Substitutions in a nanobody against an AsnC/Lrp protein

Our target is the transcription regulator AsnC/Lrp ligand binding domain-containing protein.

Target sequence: MVKSCILVNCKLLKTKKVVDLAKKQPGVKQVFPVHGRWDIAISTDDLDLKSIAEIGMTIYKAEGVEIVETLVGYPEG

Starting nanobody, numbered sequentially along the chain: QVQLVESGGALVQPGGSLRLSCAASGFTVRNNALRWYRQAPGKEREWVAYIFLNPDDTSYEDSVKGRFTISRDDARNTVYLQMNSLKPEDTAVYYCAKNHVNIFRMRADSWGQGTQVTVSS

Predicted structure:
């Protein structure tokens, strides 16, 4: 079980729909739009890699989504 | 070497139909996600249809649902976009792209040159 951060680029007009979709996914902790290189940032609970991948793929299939990048956490020292 | 070659773009009247082809080499379409994108003059490129690893796993932009169909022919290593009920707002250069999909990163990573579709009287 690991923490993750999922970063999304999508069309500006689709941001709200993608945020709403992400909030419905099991194991998603926070979802918020951001400014900068990415459009949406998503944090997850501790999940297995399969569950994290399923969240990312579900979001990637959504209208207007162009890139999904998943950062998998490592244990704190 | 990955290559994607689009063809089938033409001038058509509103209400007409057109079938675009995307011939792939350097990889197999069966094992990859592919998307069709379009870019109208002065606008950002946007995806309109994709086909995922399972050929029944397809998705469409809302404005083309019910009018466009993405499909693939594994034997010819080719992806198609059937466009029906064409409208002037469908005028764009259409691109086919290979999409890299794994747990860490999902994005388009190889593009074709594009094919022009013009819908006008």
């Amino acid at each position: 079980m690991v923490k993750s951060c999922i970063l999304v680029n999508c069309k500006l007009l689709k941001t709200k729909k993608v945020v709403d979709l992400a909030k419905k996914q099991p194991g998603v902790k926070q979802v918020f739009p951001v400014h900068g290189r990415w459009d949406i940032a998503i944090s997850t609970d501790d999940l297995d890699l399969k569950s994290i991948a399923e969240i990312g793929m579900t979001i990637y299939k959504a209208e207007g989504v162009e890139i999904v990048e998943t950062l998998v956490g490592y244990p704190e020292g | 070497q990955v290559q994607l070659v689009e063809s089938g773009g033409a001038l058509v009247q509103p209400g007409g139909s057109l079938r675009l082809s995307c011939a792939a080499s350097g990889f197999t379409v069966r094992n990859n996600a592919l998307r069709w994108y379009r870019q109208a003059p002065g606008k950002e490129r946007e995806w309109v249809a994709y086909i995922f690893l399972n050929p029944d796993d397809t998705s469409y932009e809302d404005s083309v649902k019910g009018r466009f169909t993405i499909s693939r022919d594994d034997a010819r290593n080719t992806v198609y976009l059937q466009m029906n009920s064409l409208k002037p707002e469908d005028t764009a250069v259409y691109y086919c792209a290979k999409n890299h999909v794994n747990i860490f990163r999902m994005r388009a990573d190889s593009w074709g040159q594009g094919t022009q579709v013009t819908v006008s009287s």

Every structure and binding effect we discuss is a computed prediction, and nothing has been measured.

Round 1. Against the target, I103H in CDR3 makes for a far worse predicted binder than the starting design. The isoleucine rests against the target's helical L49 and A53, while its backbone hydrogen-bonds to target T70. With histidine, the nanobody cannot be placed reliably. A polar ring probably suits this greasy patch poorly, and isoleucine stays.

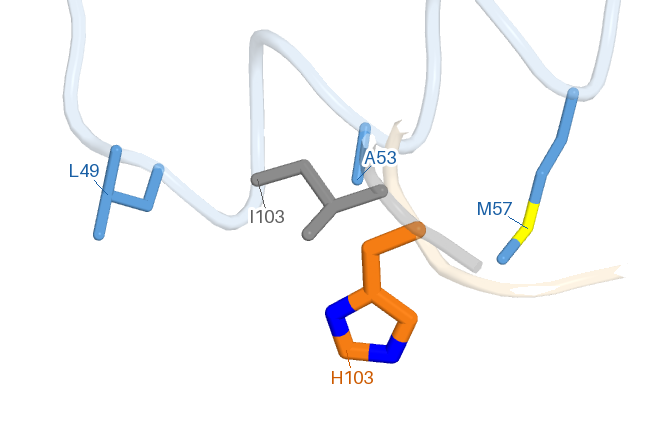
I103H beside target L49, A53 and M57, with the old side chain gray, the new one orange and target residues blue. The close-ups each come from a single predicted structure, whose polar contacts are dashed; only those that persist from model to model count as bonds in the text.

Round 2. We examine binding for Y50F in CDR2, and the prediction is a gain over the running best. Tyrosine touches target K61, whereas phenylalanine reaches both K61 and Y60. Removing the hydroxyl may let the ring settle against the nonpolar parts of these side chains. Y50F is carried forward.

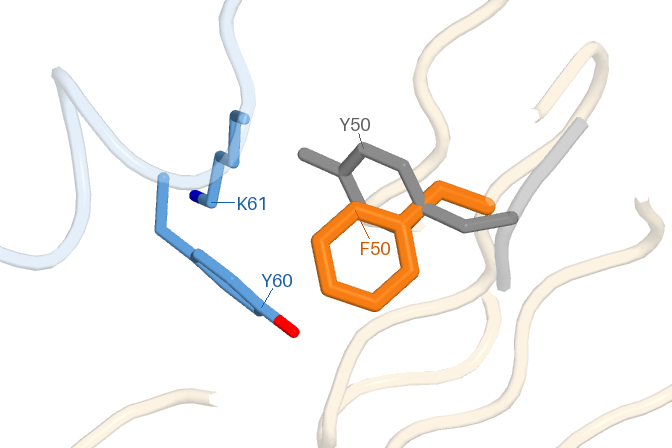
Y50F beside target Y60 and K61.

Round 3. In the N99P variant, modelled binding is far weaker than in the running best. Proline still touches target Y60 but loses asparagine's hydrogen bond to it. Further along CDR3, V101, I103 and M106 lose contact with target Y60, L49 and V68, respectively, suggesting that proline distorts the loop. New polar links from binder R35 and Y37 to target E66 do not compensate, and N99 stays.

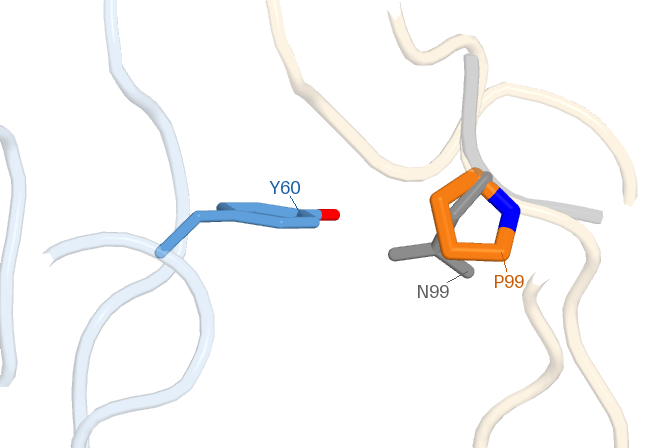
N99P beside target Y60.

Round 4. F52N in CDR2 makes for a better predicted binder. The phenylalanine lies against target M57 and K61, while asparagine only grazes M57. However, binder F50 now reaches target M57 and binder S59 leans on target K61, so the smaller residue may give its neighbours room. Although binder R105 loses its salt bridge to target E69, F52N joins the running best.

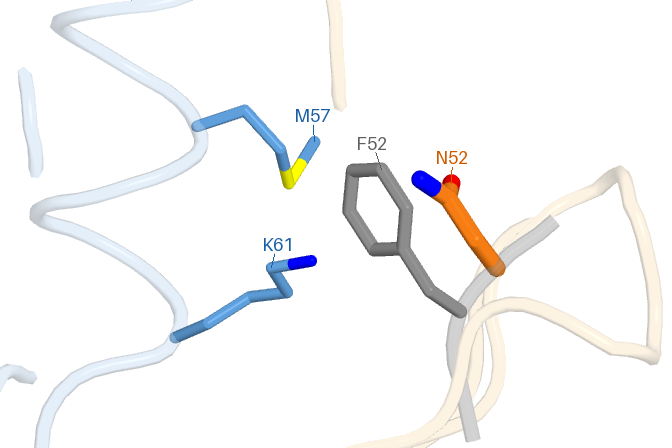
F52N beside target M57 and K61.

Round 5. For F104Y in CDR3, the computed result is parity with the running best. Either ring touches target V72, and the backbone hydrogen bond to target T70 persists. Binder R105 regains its salt bridge to target E69 without evident benefit. The hydroxyl seems to add nothing, and F104 stays.

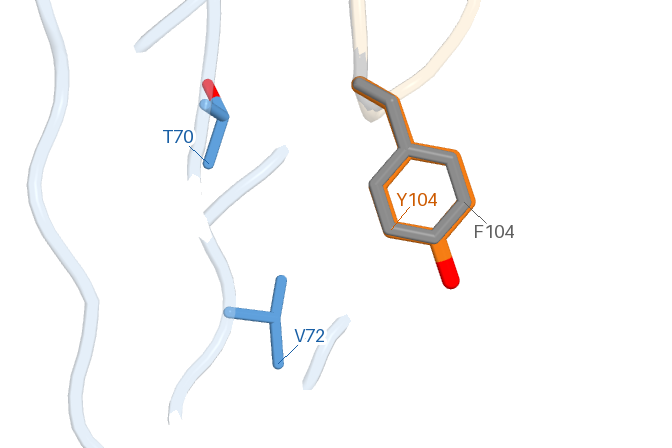
F104Y beside target T70 and V72.

Round 6. In the F50T variant, predicted binding is far weaker than in the running best. Phenylalanine spans M57, Y60 and K61 on the target helix, and with threonine no dependable complex emerges. A short, polar side chain presumably cannot cover that surface, so we keep F50.

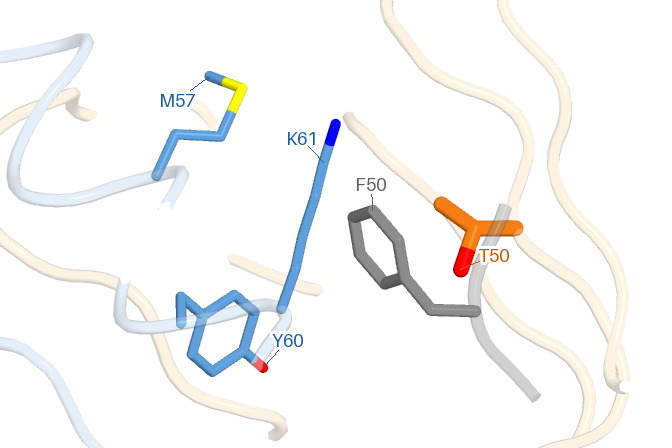
F50T beside target M57, Y60 and K61.

Round 7. N99V/V101M/M106W, all in CDR3, makes for a much worse predicted binder. V99 touches target Y60 without the former hydrogen bond, and M101 gives up valine's hold on target M57 and Y60. W106 keeps most of methionine's contacts but loses target G56. The larger residues may crowd the loop, though we cannot blame any single substitution. None is kept.

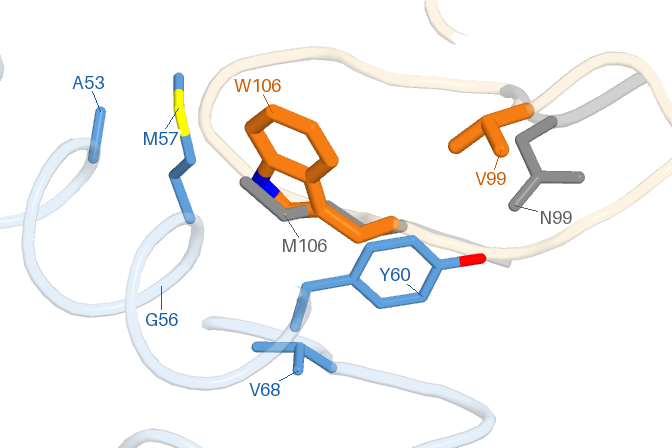
M106W and N99V beside target A53, G56, M57, Y60 and V68.

Round 8. We examine binding for F50Y, and the prediction is a large loss relative to the running best. Tyrosine retains target Y60 and K61 but loses M57. Binder S59 also lets go of target K61, and binder D62 loses its backbone hydrogen bond to target E63. As round 2 suggests, the hydroxyl seems to interfere with close seating, and F50 stays.

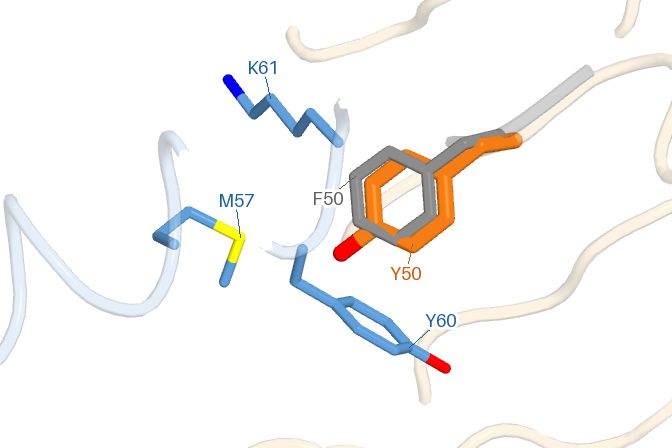
F50Y beside target M57, Y60 and K61.

Round 9. In the A33I/F50Y/I103G variant, binding is expected to be far weaker than in the running best. I33 gives CDR1 a new contact with target M57, but binder Y50 retains only target K61. G103 merely brushes target A53, and binder F104 takes over the patch at target L49, I52 and A53. F50Y is already costly alone, so the share of the other substitutions is unclear. All are dropped.

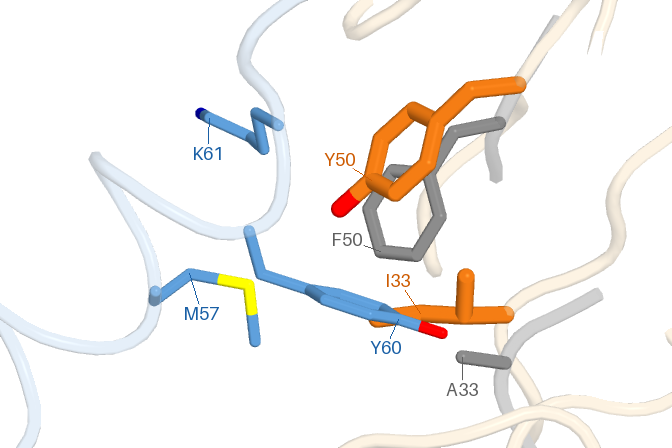
F50Y and A33I beside target M57, Y60 and K61.

Round 10. F50E makes for a far worse predicted binder. We might imagine glutamate pairing with target K61, yet the variant finds no convincing placement. The ring's contacts with target M57, Y60 and K61 suggest that nonpolar coverage matters more here than opposite charge. F50 remains.

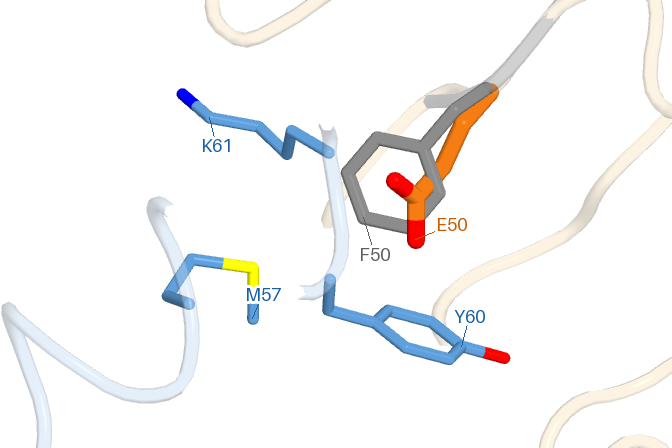
F50E laid onto the earlier design's pose, beside target M57, Y60 and K61.

Round 11. For I103P, the computed result is a loss relative to the running best. Proline scarcely reaches target A53, loses L49, and has no backbone NH, which may explain the missing hydrogen bond to target T70. Binder F104 again moves onto the vacated patch, while binder V101 loses target M57 and Y60. The ring appears to be an incomplete stand-in, and I103 stays.

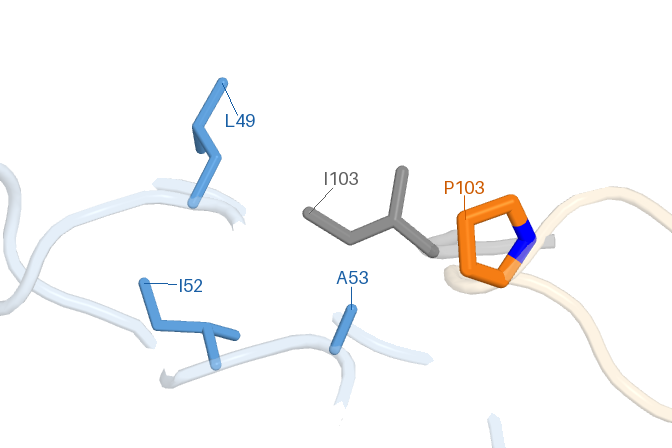
I103P beside target L49, I52 and A53.

Round 12. In the S59P/N99L/R105M variant, predicted binding is stronger than in the running best. P59 in CDR2 and L99 in CDR3 stay against target K61 and Y60, respectively, while giving up the hydrogen bonds of serine and asparagine. M105 rests on target E69, which arginine was only skimming. Added nonpolar surface may outweigh the lost bonds, but we cannot credit one substitution. All three are carried forward.

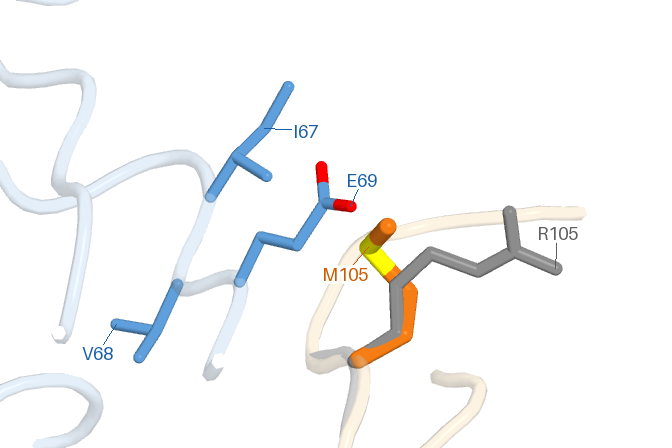
R105M beside target I67, V68 and E69.

Round 13. R35G/F50H/R107G makes for a much worse predicted binder, with no reliable placement. Beforehand, R35 in CDR1 hydrogen-bonds to the target backbone at Y60 and V65, F50 covers target Y60 and K61, and R107 in CDR3 lies along target I67. Glycines cannot replace those long side chains, and histidine is more polar than phenylalanine. Any of these could contribute, and none is kept.

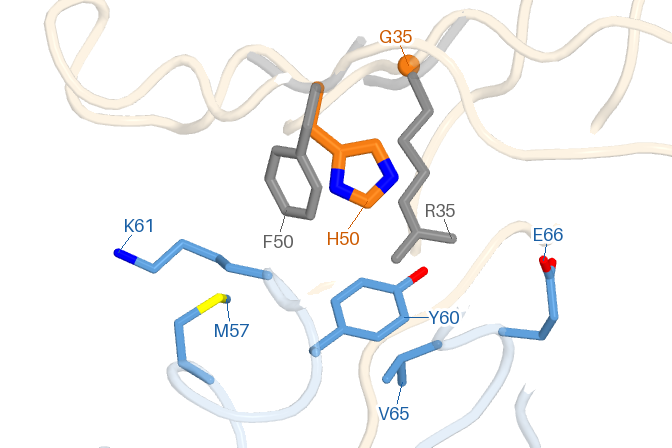
F50H and R35G laid onto the earlier design's pose, beside target M57, Y60, K61, V65 and E66.

Round 14. We examine binding for F104T, and the prediction is parity with the running best. Threonine loses the ring's contact with target V72 but preserves the backbone hydrogen bond to target T70. This position seems to work mainly through its backbone. F104 stays.

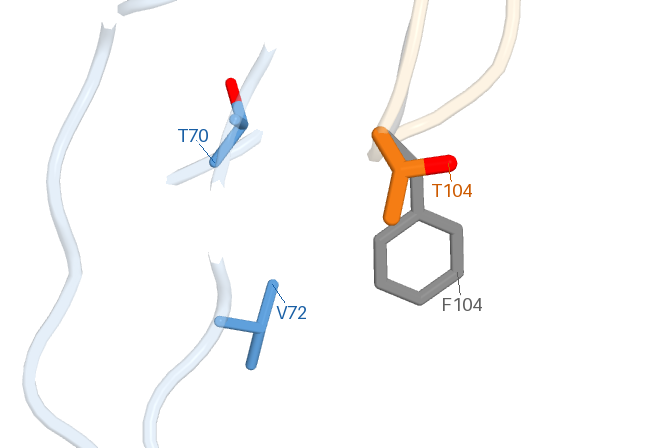
F104T beside target T70 and V72.

Round 15. In the A108V variant, modelled binding is about as strong as in the running best. Both residues sit at the fringe of the CDR3 interface, hardly meeting target Y60, so extra bulk probably has little to act on. Binder R35 and Y37 gain polar links to target E66 without a clear payoff, and A108 stays.

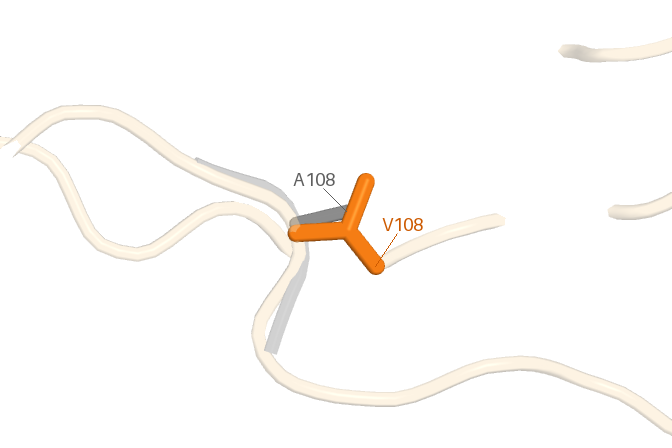
A108V, with no target residue close enough to be drawn.

Round 16. F104E makes for an essentially unchanged predicted binder. The backbone hydrogen bond to target T70 survives again, and binder I103 picks up the contact with target V72 that the ring leaves behind. Even a charge seems tolerated here, but the running best keeps F104.

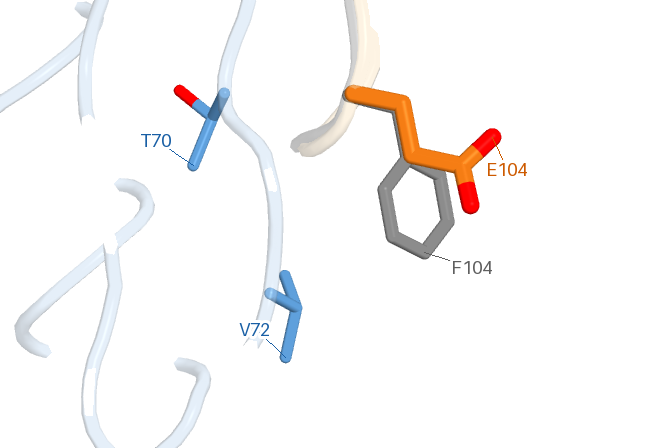
F104E beside target T70 and V72.

Round 17. For M106Y in CDR3, the computed result is a loss relative to the running best. Tyrosine keeps methionine's contacts with target G56, M57, Y60 and V68, and adds a hydrogen bond to the backbone of target A53. However, binder V101 loses target M57 and binder I103 loses target I52. A rigid ring between helix and strand may displace its neighbours, and M106 stays.

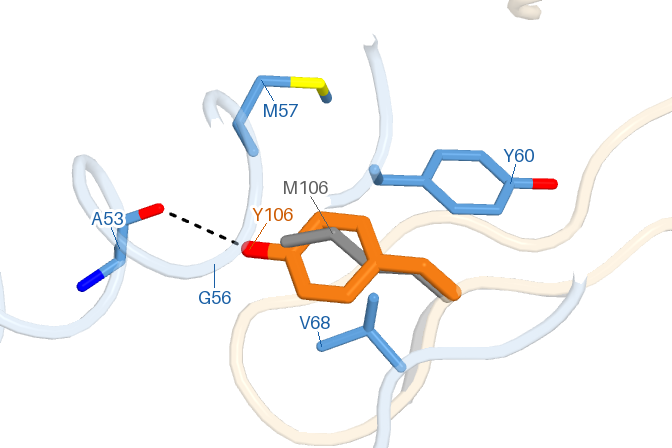
M106Y beside target A53, G56, M57, Y60 and V68.

The best design overall comes from round 12, carries Y50F/F52N/S59P/N99L/R105M, and is predicted to bind far better than the start.

Its sequence: QVQLVESGGALVQPGGSLRLSCAASGFTVRNNALRWYRQAPGKEREWVAFINLNPDDTPYEDSVKGRFTISRDDARNTVYLQMNSLKPEDTAVYYCAKLHVNIFMMRADSWGQGTQVTVSS

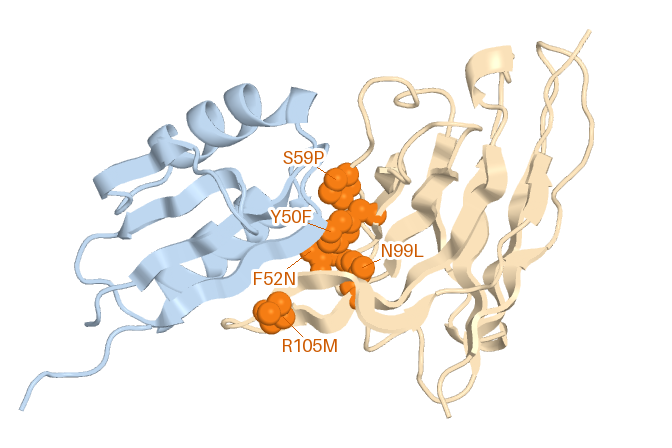
The whole final complex, with the target pale blue, the binder pale orange and side chains that differ from the start as orange spheres.

So what does this target want? The predictions favor well-fitted nonpolar side chains along its helix from L49 to K61. On the binder, that means phenylalanine at 50, isoleucine at 103 and flexible methionine at 106, supported by valine at 101. At 52, the smaller asparagine is preferred to phenylalanine, and P59, L99 and M105 are favored as a group. CDR3 also pairs its backbone at 104 and 106 with the target strand at T70 and V68. The side chain at binder position 104 can vary widely, and 108 accepts alanine or valine.

Around this core, the modelled complex keeps binder R35 and W47 hydrogen-bonded to the target backbone, with salt bridges from binder E44, D57 and D62 to target K11, K61 and K17, respectively, although none of these is tested alone. In the binder, the predictions argue against tyrosine or polar replacements at 50, histidine at 103, proline at 99 or 103, and a bulky ring at 106. An extra hydrogen bond appears to be a poor trade when it disturbs the neighbouring nonpolar contacts.